The target is a cupin domain-containing protein from an unclassified Devosia.

Target sequence: MAPSITHPGFLAGAWRDFPFEPFHPGVEICRLHDEGEGGAVALLRYAKGASVPRHLHQGIETILVLEGGQSDDAGSYGAGALVINPTDTSHAVASAQGCVVLIIWAKPVLMLTS

Starting antibody Fv, numbered sequentially along each chain (H: heavy, L: light; target residues have no prefix): VH: EVKLVESEGGLVQPGSSMKFSCTASGFTFSSFLMAWVRQVPGKGLEWVANISGDGKVTDYLDSLKSRFIISRDNAKNILYLQMSSLKSEDTATYYCARDESLRGFDYWGQGTTLTVSS VL: DIVMTQSQKFMSTSVGDRVSVTCKASQNIDNYLAWYQQKPGQSPKALIYSASRRHSGVPDRFTGSGSGTDFTLTINNVQSEDLAYFCQQDMGMKDTFGGGTKLEIK

Here is the predicted structure of the unmutated complex.
Amino acid sequence: MAPSITHPGFLAGAWRDFPFEPFHPGVEICRLHDEGEGGAVALLRYAKGASVPRHLHQGIETILVLEGGQSDDAGSYGAGALVINPTDTSHAVASAQGCVVLIIWAKPVLMLTS
Amino acid sequence: EVKLVESEGGLVQPGSSMKFSCTASGFTFSSFLMAWVRQVPGKGLEWVANISGDGKVTDYLDSLKSRFIISRDNAKNILYLQMSSLKSEDTATYYCARDESLRGFDYWGQGTTLTVSS
Amino acid sequence: DIVMTQSQKFMSTSVGDRVSVTCKASQNIDNYLAWYQQKPGQSPKALIYSASRRHSGVPDRFTGSGSGTDFTLTINNVQSEDLAYFCQQDMGMKDTFGGGTKLEIK
């Protein structure tokens, strides 16, 4: 039985020292736990002016904005915002300021052709 | 190791054009917003322009946007600054800088000097 | 545009002193404020981000504080290489720097 994975001091800023790697142009990822089709927990770091193309949420996507802000068709979300994207919804995301978010995927997203 | 290396500077006459390049290494270039920042001798830092990682979003110091064009080549890891209709007040050291989202400019090049003099 | 003001352009001090460099924003920038150090003939070096967080490798004698519009960089145990300090707001695509504060060290 695998033990729980813990990150003490996470909201106090421990995540600032976590390792990020490339994900999309202008966006980096730190995968905290990844079970593929069983879901994943990660941090995403958007550079200023970065965007993620329109994608379909094949399961619930939960986003907690840790710093900065991001936006989609429905609104703008600053630090401390909790955003829940229900299954079978889609959006494109942009971050003019840059941001770091905790993101939880119940299932992998499907990138939609533009 | 992150490195940013600007092309050689120069001495040009007013009204001339000049293009600087900055070669990046040691990181995934397209993951980061890149910037040009300049410093007039004896004065402070002045932000010139930003360009998003994918190159699609740019912004400029308002007084420069009609004469300066920032661009990038992500296949070659090169950042560019095209400057036209140069004036004496454009005389400065120009720095290539990497923006680390919400962390400011964490890496800077050595700087390259443009002198615009008649 | 957001204007960043460092009201003291020069500050006289001595090695070992404690000095405070101030920076004011023309509007609320929360904690999206960075500090840079520049030595003569060198590129700027990042010191502080998010108003109070030190970049890796920055000694703890540098302390950032403030939020909103008023920010302070406190330098303990000033050394002979401590020369110029710039603040920068990091709210969006435009990046605005303060005019800088130079330490004149005796």
């Amino acid at each position: 039985m695998a033990p729980s994975i813990t990150h003490p001091g996470f909201l106090a800023g421990a995540w600032r020292d976590f390792p990020f790697e490339p994900f999309h142009p202008g966006v980096e990822i730190c995968r905290l736990h990844d079970e593929g089709e069983g879901g994943a927990v990660a941090l995403l770091r958007y550079a200023k002016g970065a965007s993620v193309p329109r994608h379909l949420h094949q399961g619930i996507e939960t986003i907690l904005v840790l710093e900065g802000g991001q936006s989609d068709d429905a609104g703008s979300y600053g630090a401390g915002a909790l955003v829940i994207n229900p299954t079978d919804t889609s959006h494109a995301v942009a971050s003019a300021q840059g941001c770091v978010v905790l993101i939880i995927w119940a299932k992998p997203v499907l990138m939609l052709t533009s | 190791e992150v490195k940013l290396v600007e092309s050689e500077g120069g001495l040009v006459q007013p009204g001339s054009s000049m293009k600087f390049s900055c070669t990046a290494s040691g990181f995934t270039f397209s993951s980061f917003l890149m910037a040009w920042v300049r410093q007039v001798p004896g004065k402070g830092l002045e932000w010139v322009a930003n360009i998003s990682g994918d190159g699609k979003v740019t912004d400029y110091l308002d007084s420069l946007k009609s004469r300066f064009i920032i661009s990038r080549d992500n296949a070659k890891n090169i950042l560019y600054l095209q400057m036209s209709s140069l004036k004496s007040e454009d005389t400065a050291t120009y720095y290539c800088a990497r923006d680390e989202s919400l962390r400011g400019f964490d890496y800077w090049g050595q700087g390259t000097t443009l002198t615009v003099s008649s | 545009d957001i204007v960043m003001t460092q009201s003291q352009k020069f500050m006289s001090t001595s090695v070992g002193d404690r000095v405070s460099v101030t920076c004011k924003a023309s509007q609320n920038i929360d904690n999206y404020l960075a500090w840079y150090q520049q030595k003569p003939g060198q590129s700027p070096k990042a010191l502080i981000y998010s108003a109070s967080r030190r970049h890796s490798g920055v000694p703890d004698r540098f302390t950032g504080s403030g939020s909103g519009t008023d920010f302070t960089l406190t330098i303990n145990n000033v050394q002979s290489e401590d020369l110029a300090y710039f603040c920068q707001q990091d709210m969006g695509m435009k990046d605005t720097f303060g005019g800088g504060t130079k330490l004149e060290i005796k």

Every structure and outcome here is a computed prediction, not an experimental measurement.

## Candidate 1: H:Ser30Asn and H:Asp99Glu

What is modeled here is H:Ser30Asn with H:Asp99Glu, and the pair appears to enhance binding. In CDR-H1, H:Asn30 keeps the backbone hydrogen bond with Gly26 and adds contact with Pro25. In CDR-H3, H:Asp99 only rests against Lys48, whereas the longer glutamate also forms a salt bridge with it. Elsewhere, L:Tyr32 loses its packing against Gly68. Either mutation could explain the gain, and both carry forward.

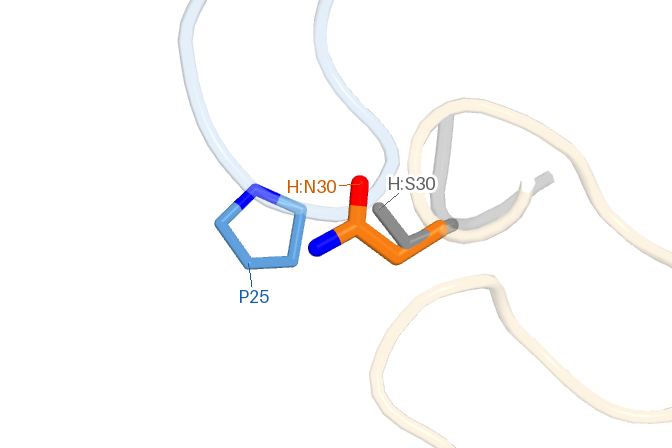
H:Ser30Asn beside Pro25, with the old side chain gray, the new one orange and the target blue. Dashes in these pictures mark polar contacts in a single prediction; the description keeps to bonds found in a majority of the models.

## Candidate 2: H:Leu102Pro

H:Leu102Pro is predicted to make the antibody bind far worse than the best design so far. The leucine nestles against Glu67, Gly68, Gln97, Gly98 and Cys99, while the proline variant has no reliable placement. Proline probably fills less of this patch and constrains the CDR-H3 backbone.

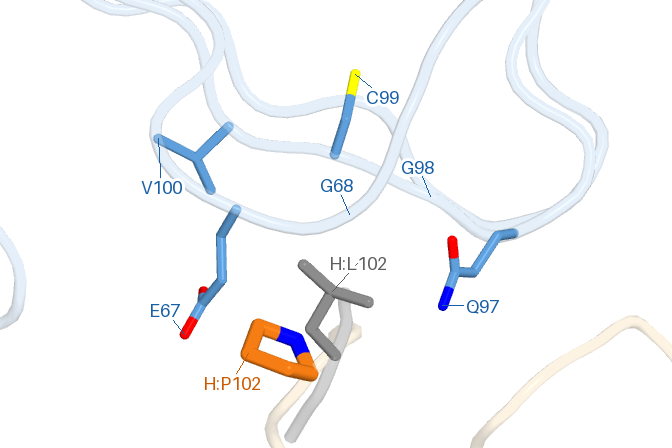
H:Leu102Pro overlaid on the earlier pose, near Glu67, Gly68 and Gln97 through Val100.

## Candidate 3: H:Ser101Met and H:Arg103Glu

Against the best design so far, the H:Ser101Met and H:Arg103Glu variant is expected to bind much more weakly. H:Ser101 lies against Arg45 and hydrogen-bonds to the Tyr46 backbone, and H:Arg103 bonds to the Arg16 backbone. Glutamate might ease repulsion from nearby Arg45, but the mutations put these bonds at risk. The new contacts are uncertain.

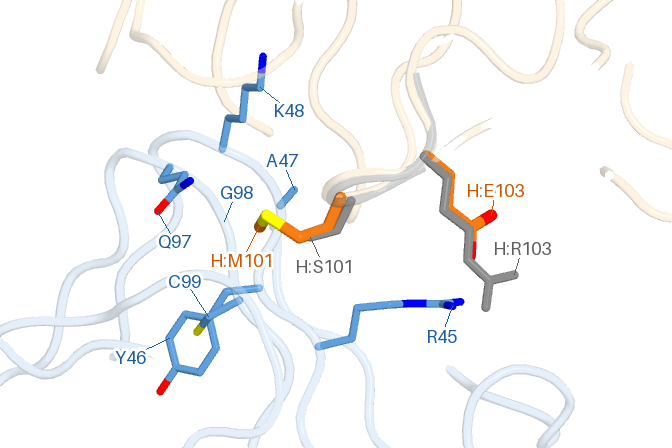
H:Ser101Met and H:Arg103Glu overlaid on the earlier pose, near Arg45 through Lys48 and Gln97 through Cys99.

## Candidate 4: H:Ser101Glu and L:Arg53Phe

In the model, H:Ser101Glu with L:Arg53Phe renders the binder far less sticky, and no convincing complex emerges. Glutamate could complement Arg45, yet may be too long for serine's place by Tyr46. In CDR-L2, L:Arg53 leans on Arg16 despite their shared charge, and phenylalanine may not reproduce that fit.

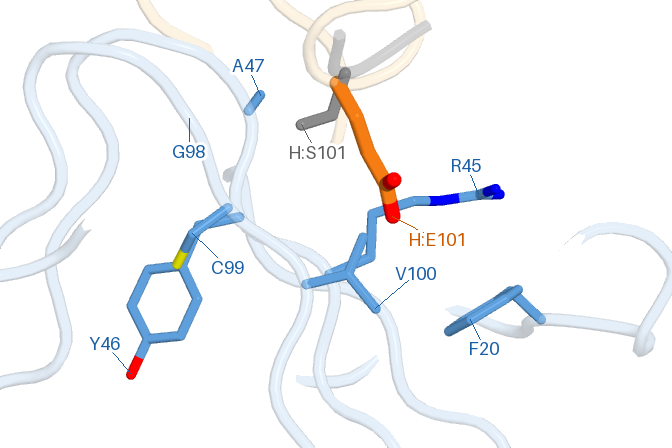
H:Ser101Glu overlaid on the earlier pose, near Phe20, Arg45 and Tyr46.

## Candidate 5: H:Leu102Phe and L:Ser50Tyr

Swapping in H:Leu102Phe and L:Ser50Tyr leaves a much weaker predicted binder. H:Leu102 sits against Glu67 and its surroundings, while L:Ser50 just grazes Glu67 and Arg16. Aromatic rings at both positions may overcrowd this area, though the variant's placement is too uncertain to tell.

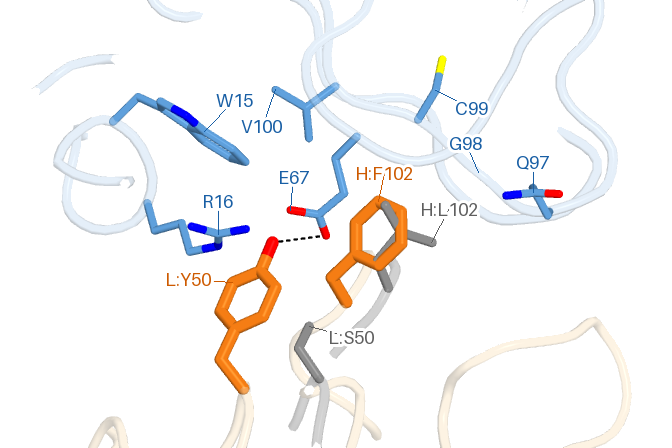
H:Leu102Phe and L:Ser50Tyr with Trp15, Arg16, Glu67 and Gln97 through Val100.

## Candidate 6: L:Tyr32Ile and L:Ser50Ala

Modeled together, L:Tyr32Ile and L:Ser50Ala appear to impair binding severely, leaving no dependable pose. Branched isoleucine may be a poor substitute for the flat CDR-L1 ring against Gln97, and alanine removes a hydroxyl near Arg16 and Glu67. Their effects cannot be separated here.

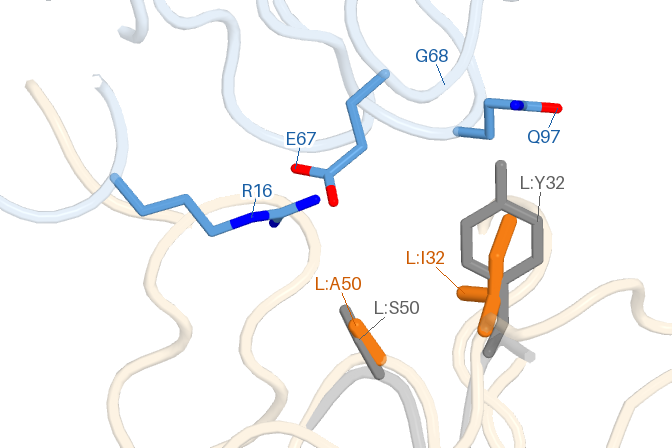
L:Tyr32Ile and L:Ser50Ala with Arg16, Glu67, Gly68 and Gln97.

## Candidate 7: H:Ser52Ala and L:Gly92Ser

H:Ser52Ala and L:Gly92Ser are predicted to make the antibody bind better. H:Ala52 in CDR-H2 touches Gly49 as serine did, and L:Ser92 in CDR-L3 retains the backbone hydrogen bond to Lys48. These unchanged contacts do not explain the gain. Both mutations are kept.

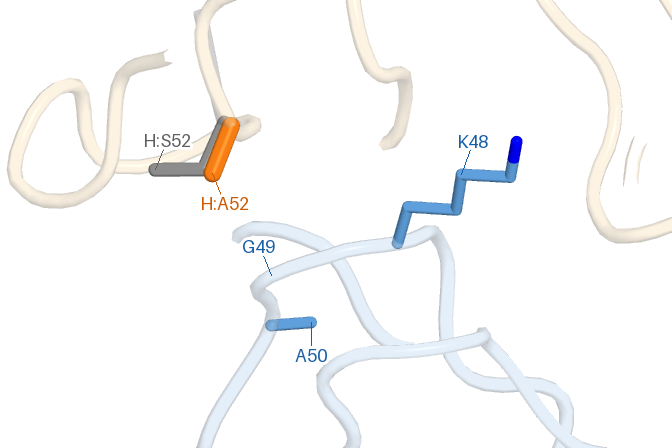
H:Ser52Ala beside Lys48, Gly49 and Ala50.

## Candidate 8: H:Gly53Ala

Compared with the best design so far, the H:Gly53Ala variant is computed to bind more tightly. Glycine only brushes Gly26, and alanine brushes Pro25 as well. The added methyl group may fill a little space or steady CDR-H2. It carries forward.

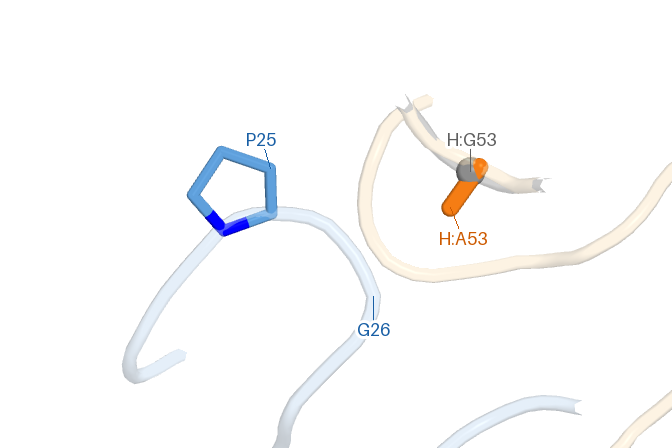
H:Gly53Ala beside Pro25 and Gly26.

## Candidate 9: H:Asp54Pro and H:Ser101Asn

In this prediction, H:Asp54Pro with H:Ser101Asn renders the binder much less sticky. H:Asp54 merely skims Pro25 and Ser51, but proline could distort its loop. Asparagine can hydrogen-bond, yet may not fit where H:Ser101 meets the Tyr46 backbone. Without a trustworthy pose, both ideas remain conjecture.

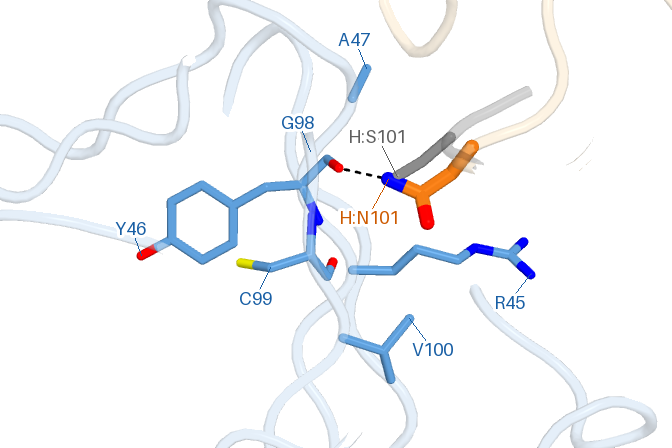
H:Ser101Asn with Arg45 through Ala47 and Gly98 through Val100.

## Candidate 10: H:Leu33Trp and H:Val57Ile

Introducing H:Leu33Trp and H:Val57Ile is expected to leave a far weaker binder. H:Leu33 lies against Lys48, while H:Val57 hardly reaches Gly49. The variant cannot be placed reliably, but bulky tryptophan could plausibly crowd the closely surrounded lysine.

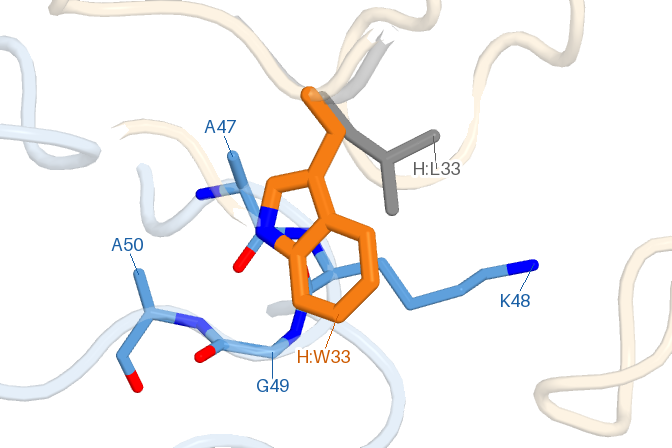
H:Leu33Trp overlaid on the earlier pose, near Ala47 through Ala50.

## Candidate 11: H:Ser31Asn

The mutation modeled here is H:Ser31Asn, and it appears to leave binding about the same. Serine lightly touches Pro22, Gly26, Glu28 and Ala47. Asparagine settles against Pro22 and Glu28 and hydrogen-bonds to the backbones of His24 and Val27. The cost of shedding water may cancel the benefit of those bonds. Serine stays.

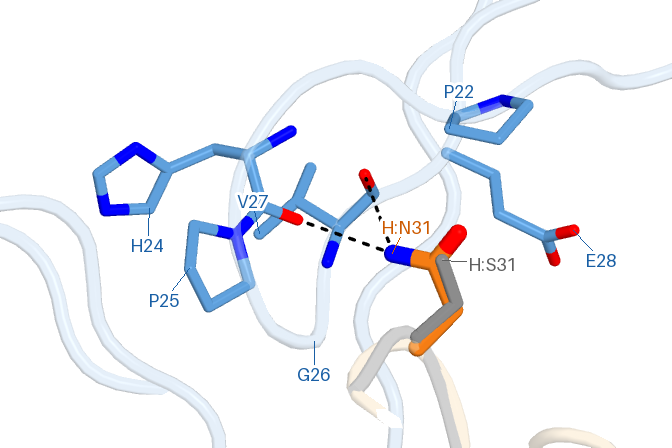
H:Ser31Asn with Pro22 and His24 through Glu28.

## Candidate 12: L:Tyr32Val

L:Tyr32Val is predicted to make the antibody bind worse. In the best design so far, tyrosine rests on Gln97 and hydrogen-bonds to the Gly68 backbone. Valine, shorter and without a hydroxyl, makes no lasting contact. H:Leu102 also loses its packing with Gln97, although H:Glu99 gains packing with Lys48. Tyrosine's reach seems to matter, and it stays.

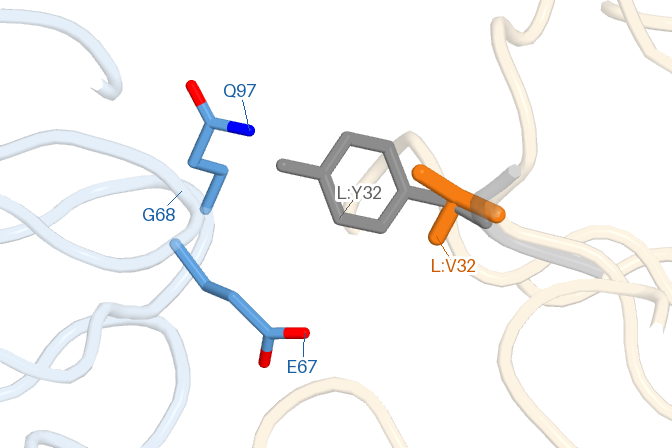
L:Tyr32Val beside Glu67, Gly68 and Gln97.

## Candidate 13: H:Ala53Thr and L:Tyr32Lys

Next to the best design so far, the H:Ala53Thr and L:Tyr32Lys variant has far weaker predicted binding and no well-defined pose. Lysine has length but offers Gln97 no flat ring, and threonine adds a branch near Pro25 and Gly26. Either could contribute.

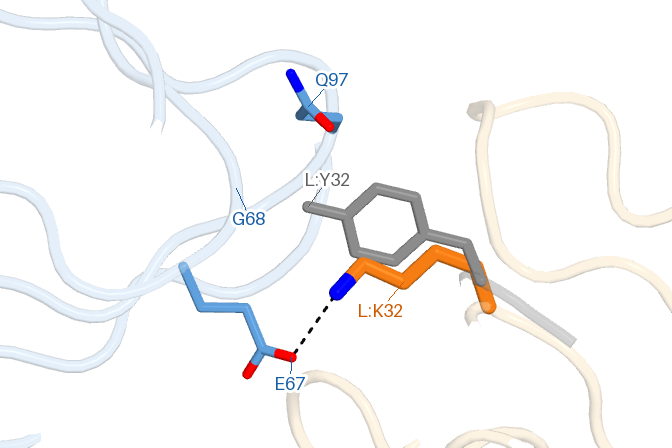
L:Tyr32Lys beside Glu67, Gly68 and Gln97.

## Candidate 14: L:Met91Asn

As modeled, L:Met91Asn renders the binder about as sticky as before. Asparagine turns a glancing contact with Gln97 into a hydrogen bond, which may simply replace bonding to water. Methionine is retained.

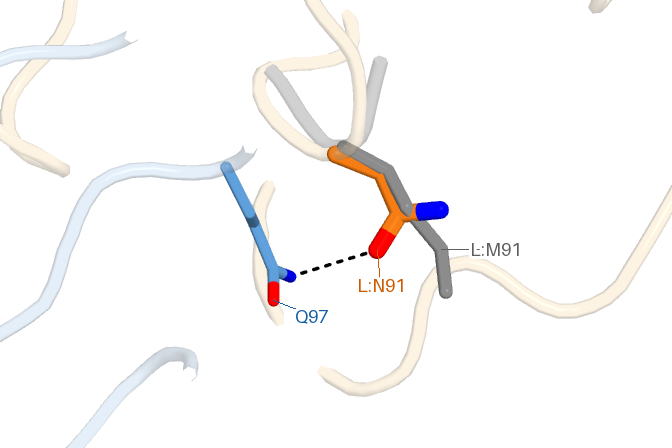
L:Met91Asn beside Gln97.

## Candidate 15: L:Asp90Tyr

Swapping in L:Asp90Tyr leaves a stronger predicted binder. Aspartate's salt bridge with Lys48 gives way to a backbone hydrogen bond, while H:Leu102 gains packing with Gly68 and loses it with Gln97. With H:Glu99 and L:Asp95 also pairing with Lys48, another acid may have been redundant and costly to bury. Tyrosine is kept.

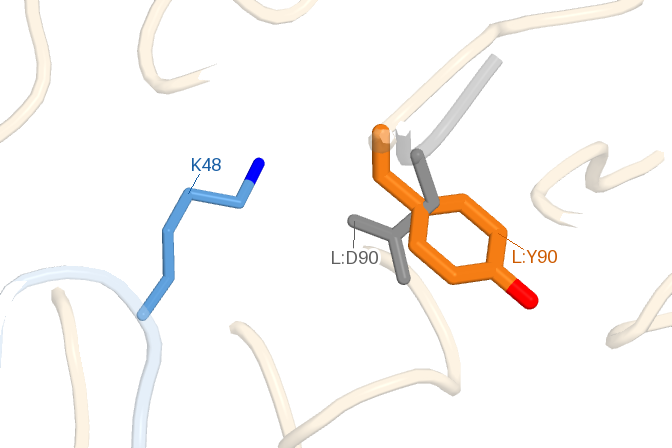
L:Asp90Tyr beside Lys48.

## Candidate 16: H:Val57Ile

Modeled alone, H:Val57Ile appears to leave binding essentially unaffected. Isoleucine reaches Gly49 more fully, to no evident benefit, so valine stays. This points to H:Leu33Trp as the likelier problem in candidate 10, although that design lacked L:Asp90Tyr.

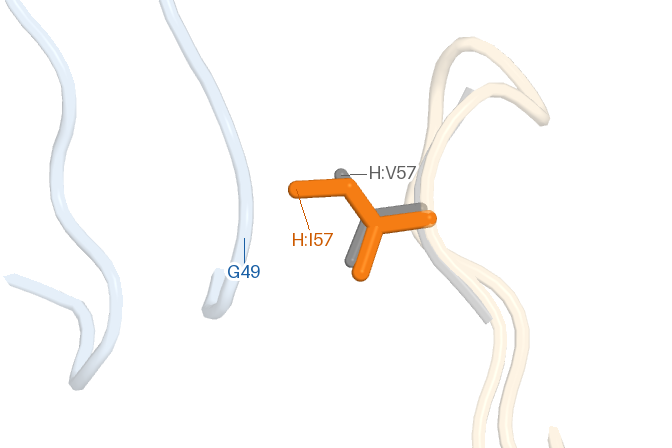
H:Val57Ile beside Gly49.

## The final design

Candidate 15 is the best overall, with a confidently modeled interface and far better predicted binding than the start. It carries H:Ser30Asn, H:Ser52Ala, H:Gly53Ala, H:Asp99Glu, L:Asp90Tyr and L:Gly92Ser.

Final sequence: VH: EVKLVESEGGLVQPGSSMKFSCTASGFTFNSFLMAWVRQVPGKGLEWVANIAADGKVTDYLDSLKSRFIISRDNAKNILYLQMSSLKSEDTATYYCAREESLRGFDYWGQGTTLTVSS VL: DIVMTQSQKFMSTSVGDRVSVTCKASQNIDNYLAWYQQKPGQSPKALIYSASRRHSGVPDRFTGSGSGTDFTLTINNVQSEDLAYFCQQYMSMKDTFGGGTKLEIK

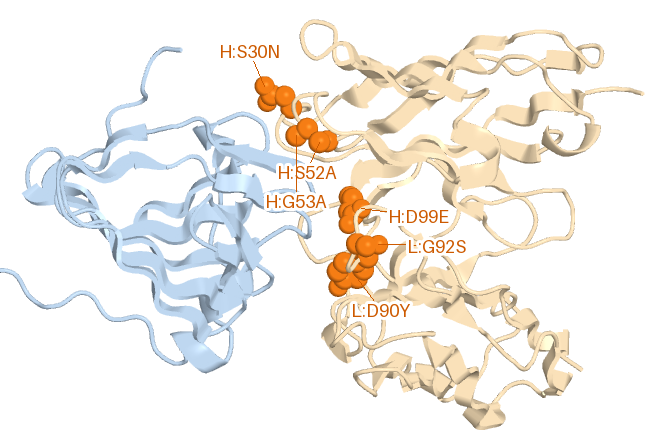
The final complex, with the target pale blue, the binder pale orange and the mutated side chains as orange spheres.

## What this target wants

The predictions favor surrounding Lys48 with mixed chemistry: acids at H:Glu99 and L:Asp95, nonpolar packing from H:Leu33 and L:Met93, and backbone hydrogen bonds at L:Tyr90 and L:Ser92. Tyrosine is preferred over a further acid at L:90.

CDR-H3 carries much of the remaining interface. Acidic H:Glu100 pairs with Arg45, small polar H:Ser101 meets the Tyr46 backbone, aliphatic H:Leu102 covers the patch around Gly68 and Gly98, and H:Arg103 reaches the Arg16 backbone. L:Tyr32 supplies a ring for Gln97 and a hydrogen bond to Gly68. In CDR-H2, alanine is favored at H:53 and fits at H:52.

The predictions argue against proline at H:102, replacing L:Tyr32, and probably extra bulk at H:33, H:101 or H:102, though those larger residues appear only alongside other mutations. Added contacts at H:31, H:57 and L:91 bring no clear predicted gain, so preserving the central fit comes first.